Editing a minibinder against ZapA

The target was cell division protein ZapA from Methylococcaceae.

Target sequence: MSEAKPVKVIILGKEFHIACREEERDDLMTAALHLDEKMRHIRSNSQIGSFDRIAVMAALNIAHELVQAQSQNPPPPQNNRAITERVVAMQERIDAALAAATPDDK

Starting binder sequence: MSFEELFEELLKMAENGDSDVLEAILKVAAAFIKRPGDNEELRKQVLSALMIAIVIIEEIKKKEEEENS

All the structures and binding outcomes here came from computation, and none was measured.

Round 1. We begin with two edits to the starting binder, phenylalanine 7 to tyrosine and leucine 22 to isoleucine. Phe7 had rested on the target's Leu60, Asn61 and His64, and Leu22 on its Asp52, Arg53 and Val56. Adding these edits was predicted to make binding far weaker, so the start remained the running best. The variant had no reliable placement on the target. Either the extra hydroxyl or the altered branching may have spoiled a close fit.

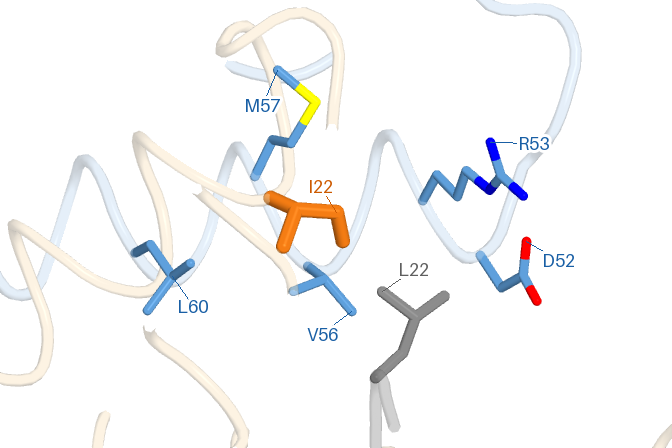
Leucine 22 to isoleucine, overlaid on the earlier pose near target Asp52, Arg53 and Val56, with the old side chain gray, the new one orange and target residues blue. In every panel, a dashed line is a polar contact in that particular model; only those that persist from model to model count as bonds in the text.

Round 2. The edits were glutamate 4 to aspartate and asparagine 16 to histidine. Glu4 had leaned on the target's His64, while Asn16 only grazed its Arg53. After these edits, the predicted affinity was lower, and both were dropped. No trustworthy pose emerged. Aspartate is one carbon shorter and perhaps could not reach His64, although the histidine could also have been responsible.

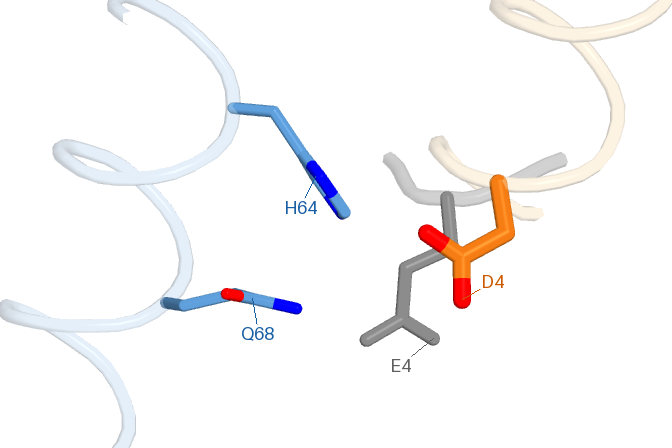
Glutamate 4 to aspartate, overlaid on the earlier pose beside target His64 and Gln68.

Round 3. A single edit took lysine 44 to asparagine, where the lysine had lain against the target's Asp27. The variant was built from the running best and was modelled as the weaker binder, so lysine stayed. Its pose was uncertain, but a long, positive side chain plausibly suited that acidic neighbour better than a short, neutral one.

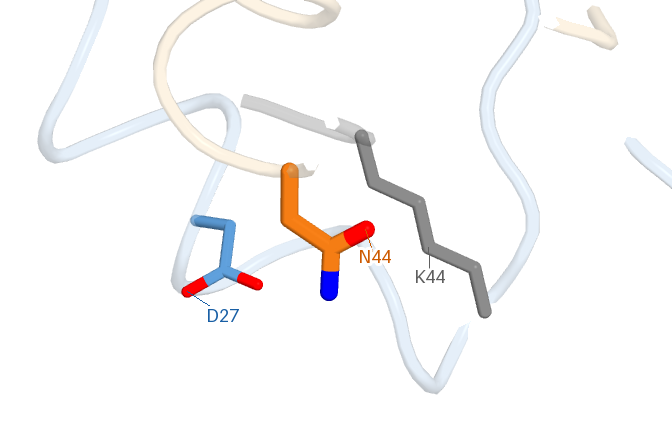
Lysine 44 to asparagine, with target Asp27.

Round 4. Phenylalanine 7 to leucine came with isoleucine 52 to glutamine. Phe7 had covered the target's Leu60, Asn61 and His64, and Ile52 had nestled among its Ile18, Leu28, Ala31, Ala32 and Leu35. When the pair was tried, predicted binding dropped steeply, and it was discarded. The binder found no convincing position. Burying an amide among hydrocarbon side chains is usually costly, though losing the aromatic ring may have mattered too.

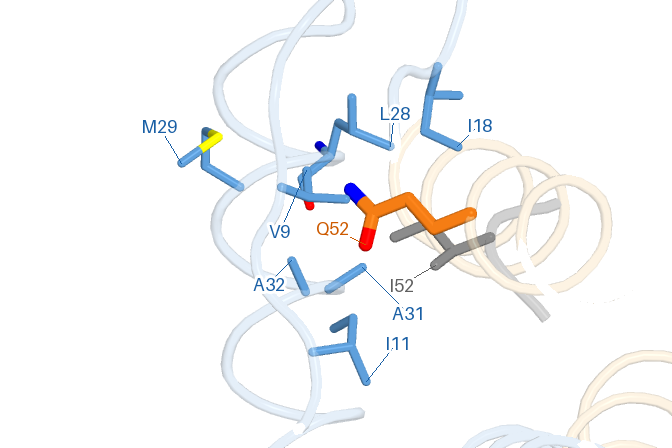
Isoleucine 52 to glutamine, overlaid on the earlier pose among target Ile11, Ile18, Leu28, Ala31 and Ala32.

Round 5. Next came phenylalanine 3 to tryptophan and asparagine 16 to aspartate. Phe3 had touched the target's Val67 and Met90, and Asn16 had brushed its Arg53. The variant's modelled interaction lost a great deal of strength against the running best, and neither edit survived. With no dependable structure, we can only suspect that tryptophan was too bulky. An acid near arginine sounds attractive, but its own effect could not be separated out.

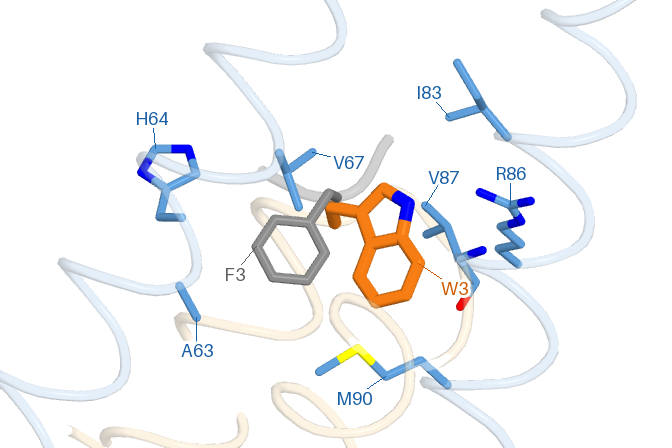
Phenylalanine 3 to tryptophan, overlaid on the earlier pose near target His64, Val67 and Met90.

Round 6. Phenylalanine 7 to tyrosine returned, now with isoleucine 56 to valine. Phe7 had sat on the target's Leu60, Asn61 and His64, and Ile56 against its Ile11, Phe16, Phe51 and Ala55. These edits were expected to weaken binding greatly, and they were set aside. The pose was unresolved. Valine may have left a gap in a hydrophobic pocket, and tyrosine, shared with round 1, was also suspect.

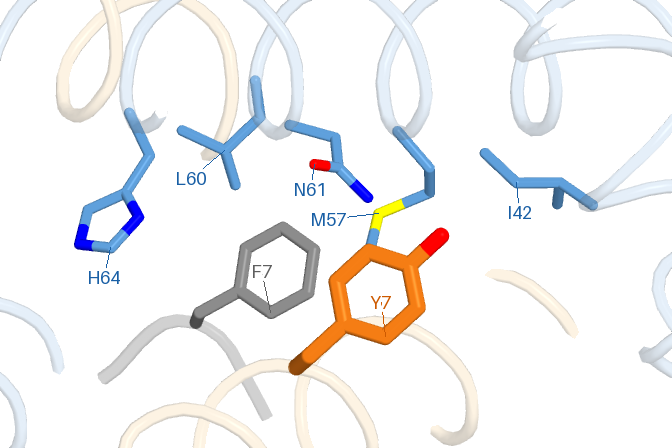
Phenylalanine 7 to tyrosine, near target Leu60, Asn61 and His64.

Round 7. This round combined leucine 22 to isoleucine, alanine 31 to glycine and leucine 50 to tyrosine. Leu22 had met the target's Asp52, Arg53 and Val56, Ala31 had skimmed its Arg93, and Leu50 had touched its Ala59. Afterwards the computed affinity was much lower, so the starting design stood. No credible complex formed in the model. Glycine and beta-branched isoleucine both favor helices less than the residues they replaced, and tyrosine needs more room, so any of them might have contributed.

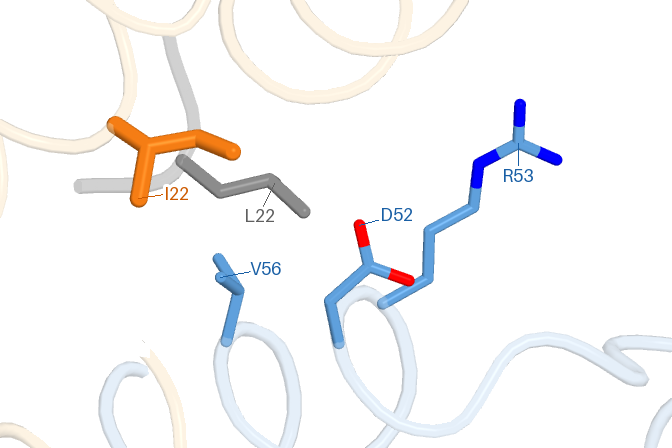
Leucine 22 to isoleucine, with target Asp52, Arg53 and Val56.

Round 8. The edits were valine 28 to lysine and arginine 35 to valine. Val28 had touched the target's Ile94, while Arg35, in a binder loop, had sat near the target's equally positive Arg86. Built from the running best, this variant was the stronger binder in the prediction and took its place. Neither new side chain held a steady target contact. Instead the binder shifted, bringing its Lys27 onto the target's Leu98 and its Asn39 and Leu42 onto Gln70, while giving up contacts that included a hydrogen bond to the target's Asp52. Relief of charge repulsion may have helped, as may the new seating.

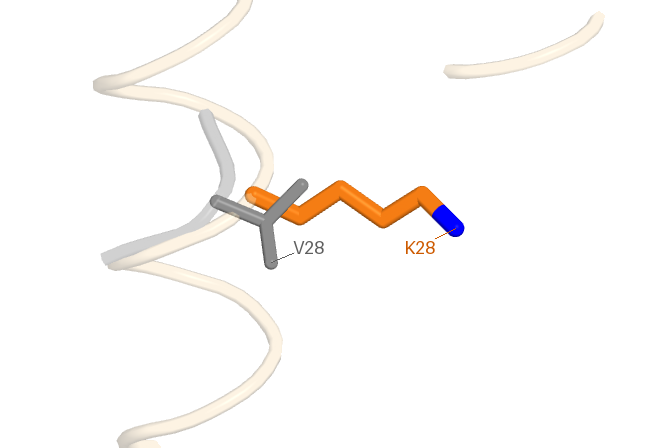
Valine 28 to lysine, with the old binder overlaid on the new pose and no target residue near enough to draw.

Round 9. Here the edit was alanine 29 to leucine, at a spot where alanine scarcely reached the target's Leu60. With leucine tried there, binding rose in the model, and this became the running best. Leu29 settled on the target's Ala63, and the binder's Ile25 gained Val56, although its Leu11 let go of Leu60. The larger side chain probably filled spare room against a hydrophobic face of the target helix.

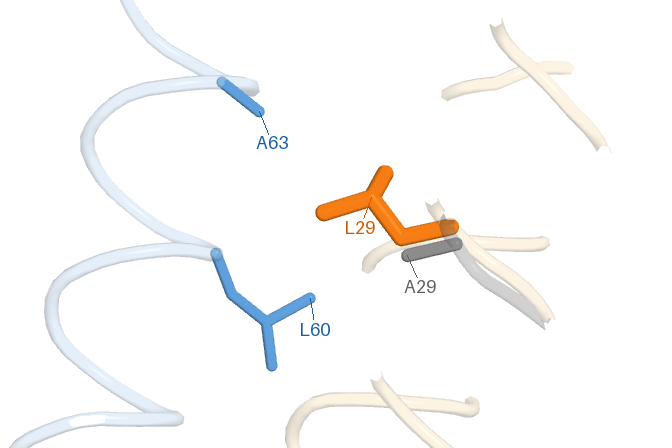
Alanine 29 to leucine, beside target Leu60 and Ala63.

Round 10. We then had lysine 34 to glutamate. In the running best, Lys34 lay along the target's Gln91 and formed a salt bridge with its Asp95. The variant's predicted interaction lost strength, so lysine was retained. Glu34 made no lasting target contact, and the binder moved, with its Lys27 leaving the target's Leu98. Reversing the charge most likely turned attraction to Asp95 into repulsion.

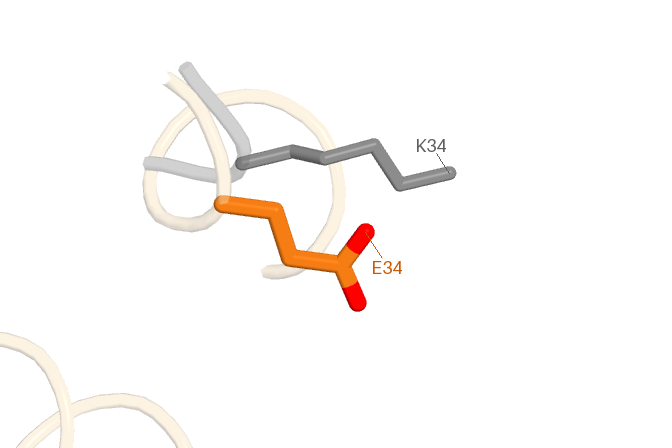
Lysine 34 to glutamate, with the old binder overlaid on the new pose and no target residue within drawing range.

Round 11. Phenylalanine 3 to glycine was paired with glutamate 59 to leucine. Phe3 by then covered the target's Ala63, His64 and Val67, and Glu59 lay on its Phe16. Adding the pair was predicted to make binding much weaker, and it was left behind. The model could not place this variant with confidence. Glycine removed the whole ring and may have loosened the binder's first helix, though the leucine's share was unknown.

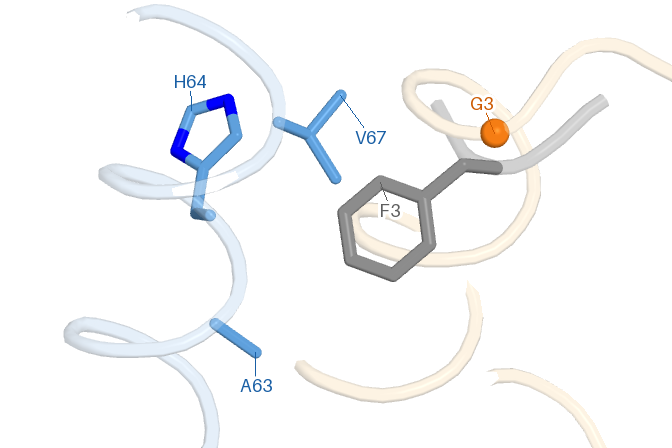
Phenylalanine 3 to glycine, with target Ala63, His64 and Val67.

Round 12. The edits were glutamate 4 to glycine, lysine 34 to isoleucine and lysine 61 to isoleucine. Glu4 had hydrogen-bonded to the target's His64 and Gln68, Lys34 had engaged its Gln91 and Asp95, and Lys61 had barely reached its Ala101. After these edits, the modelled affinity was far lower, and none was kept. In a shifted pose, Ile34 touched the target's Val87, while Gly4 and Ile61 had no steady partner. The new hydrophobic contact apparently did not make up for the lost polar bonds.

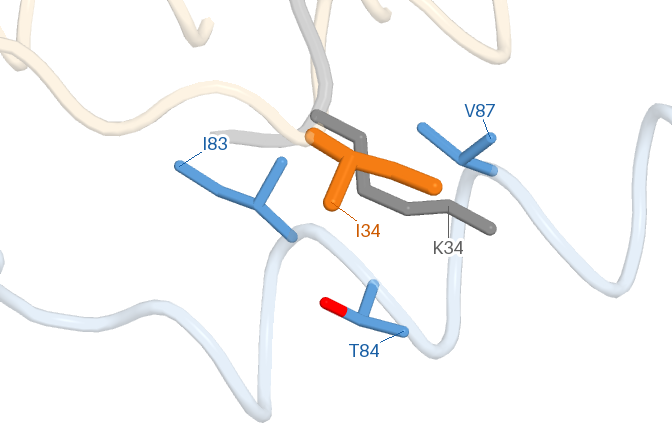
Lysine 34 to isoleucine near target Ile83, Thr84 and Val87, with the old binder overlaid on the new pose.

Round 13. The binder's third helix received lysine 44 to arginine, serine 48 to proline and isoleucine 57 to valine. Lys44 had formed a salt bridge with the target's Asp27 and touched its Val87, close to Arg86. Ser48 had only brushed the target's Asp27, Leu28, Ala31 and Met90, and Ile57 had rested on its Val56. This variant was computed to be the stronger binder, and all three edits entered the running best. Arg44 preserved the lysine's contacts, Pro48 pressed against the target's Asp27, Leu28 and Ala31, and Val57 made only glancing contact. The binder's Lys27 and Glu40 also gained hydrogen bonds, to the target's Thr102 backbone and Thr84 respectively. Proline often disrupts helices, but its compact ring may have suited this surface, although no edit was tested alone.

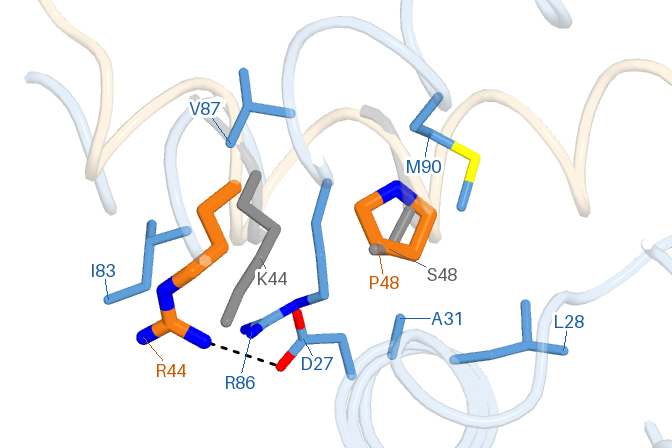
Lysine 44 to arginine and serine 48 to proline, near target Asp27, Leu28, Ala31, Arg86 and Val87.

Round 14. Phenylalanine 7 to arginine came with valine 46 to isoleucine and leucine 50 to tyrosine. Phe7 had contacted the target's Leu60, Asn61 and His64, Val46 its Ala63 and Leu66, and Leu50 its Ile94. When these were tried, binding fell sharply in the model, and the running best was unchanged. Yet Arg7 hydrogen-bonded to the target's Asn61, Ile46 met its Ile62 and Leu66, and Tyr50 hydrogen-bonded to the backbone of its Ala59 and Ala63. The pose had shifted, so these bonds may have come at the expense of packing elsewhere, such as the binder's Ile25 on the target's Leu60.

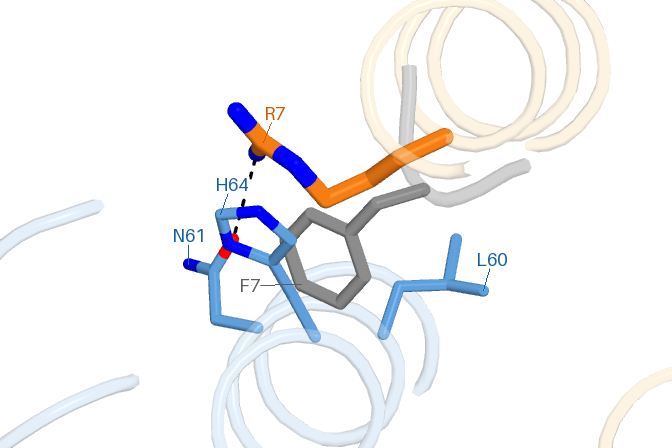
Phenylalanine 7 to arginine beside target Leu60, Asn61 and His64, with the old binder overlaid on the new pose.

Round 15. The edits were leucine 11 to tryptophan and leucine 47 to glutamate. Leu11 had lain on the target's Met57 and Leu60, and Leu47 on its Met90, Gln91 and Ile94. The variant's computed interaction lost strength against the running best, so both leucines stayed. The binder shifted, and Trp11 held the old contacts and added the target's Asn61, but Glu47 had no stable partner. A charge was probably ill suited to the largely hydrophobic patch that Leu47 had covered, though tryptophan's bulk may also have counted.

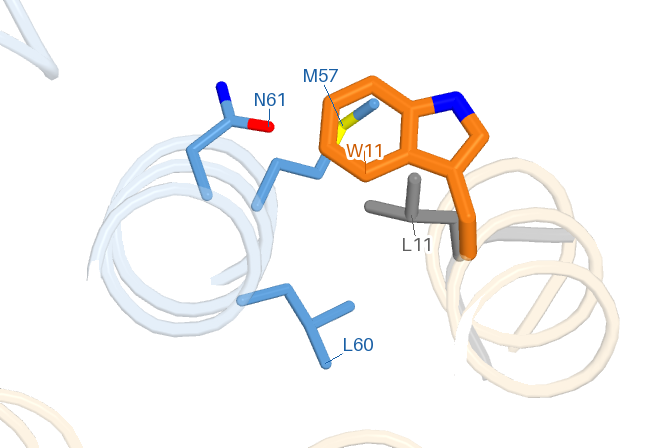
Leucine 11 to tryptophan by target Met57, Leu60 and Asn61, with the old binder overlaid on the new pose.

Round 16. This round joined leucine 26 to phenylalanine, isoleucine 52 to arginine and glutamate 59 to alanine. Leu26 had touched the target's Val56 and Glu59 its Phe16, while Ile52 filled the pocket lined by its Ile11, Ile18, Leu28, Ala31, Ala32 and Leu35. Adding them was expected to make binding far weaker, and they were rejected. No pose could be trusted. A long, charged arginine in that oily pocket was the likeliest cause, echoing round 4, but it was not isolated.

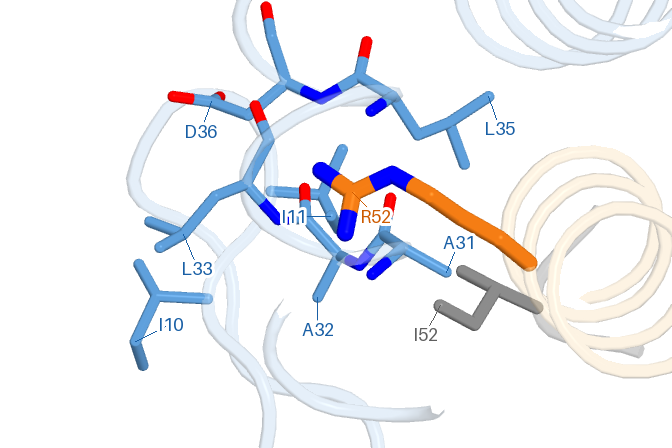
Isoleucine 52 to arginine, overlaid on the earlier pose near target Ile11, Ala31, Ala32 and Leu35.

Round 17. The edit was valine 35 to tyrosine, at a binder loop position with no steady target contact. Afterwards the predicted affinity was about the same, and valine remained. Tyr35 did not engage the target either, which probably explains the tolerance. The binder's Lys27 lost its hydrogen bond to the target's Thr102 backbone, at no evident cost.

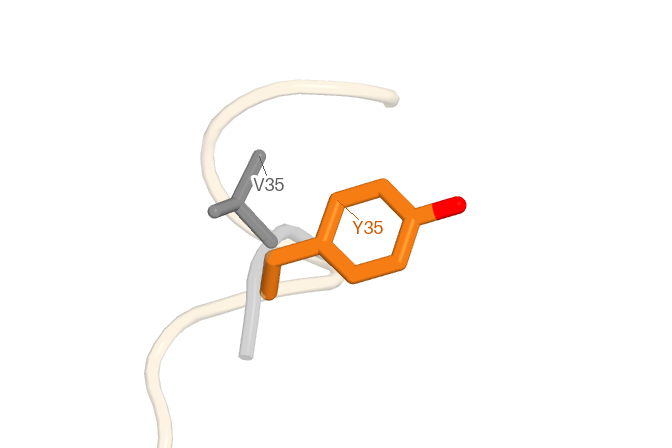
Valine 35 to tyrosine, with no target residue close enough to show.

Round 18. Next was glutamate 59 to glutamine, where the glutamate had rested on the target's Phe16. Built from the running best, the variant was modelled as neither clearly stronger nor weaker, and it was not carried forward. Gln59 lay on the same ring, suggesting that this contact did not depend on the negative charge.

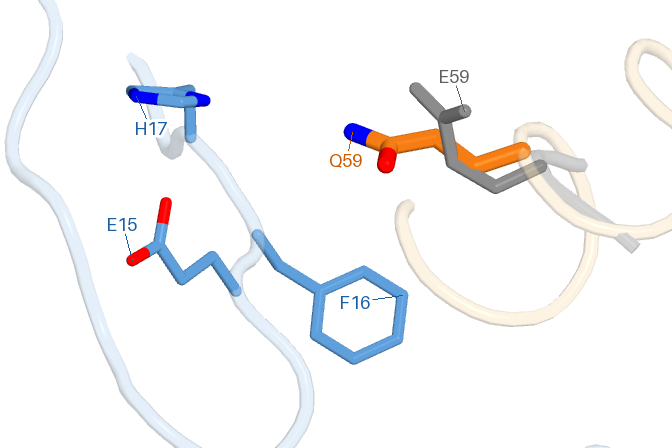
Glutamate 59 to glutamine, beside target Glu15, Phe16 and His17.

Round 19. Alanine 49 to threonine changed a residue that had only grazed the target's Ala31, Leu35, Ala59 and Ile62. With threonine tried there, predicted binding held roughly steady, and alanine stayed. Thr49 made firmer contact with the target's Ala59 and Ile62, but the binder's Leu50 lost Ile94, so gain and loss may have cancelled.

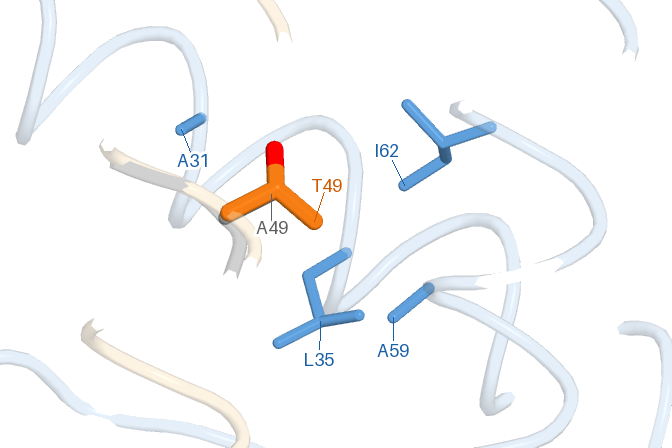
Alanine 49 to threonine, among target Ala31, Leu35, Ala59 and Ile62.

The best design overall was the one from round 13, carrying Lys28, Leu29, Val35, Arg44, Pro48 and Val57. It was predicted to bind far better than the start, and its modelled interface was confident.

Final binder sequence: MSFEELFEELLKMAENGDSDVLEAILKKLAAFIKVPGDNEELRRQVLPALMIAIVIVEEIKKKEEEENS

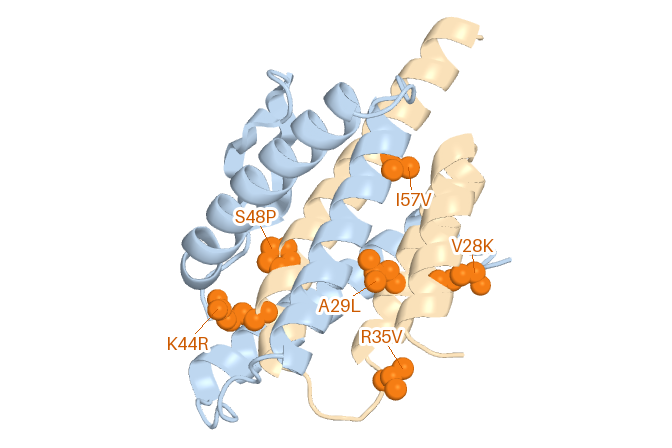
The whole final complex, with the target pale blue, the binder pale orange and the side chains that differ from the start as orange spheres.

So what did this target want? The predictions favored broad hydrophobic coverage. The binder's Phe3, Phe7, Leu11, Leu22, Ile25 and Leu29 lined the target helix from Arg53 to Val67, with leucine preferred over alanine at 29. Its Ile52 and Ile56 filled the pocket around the target's Ile11, Phe16, Ile18 and Leu35, with Pro48 nearby on Leu28 and Ala31. Its Leu47, Leu50, Met51 and Ile54 covered the target's stretch from Met90 to Leu98.

Around that core, the predictions favored long, positive side chains at binder positions 34 and 44, facing the target's Asp95 and Asp27, and the best design kept Glu4 hydrogen-bonded to the target's His64. There was some freedom for a neutral residue at binder position 35, glutamine at 59 and threonine at 49.

The predictions argued against an acid at binder position 34 or asparagine at 44. Less directly, because those edits came in groups, they discouraged polar or charged residues at 47 and 52, replacing Phe3 or Phe7, introducing glycine into the helices, and keeping arginine at 35 near the target's Arg86.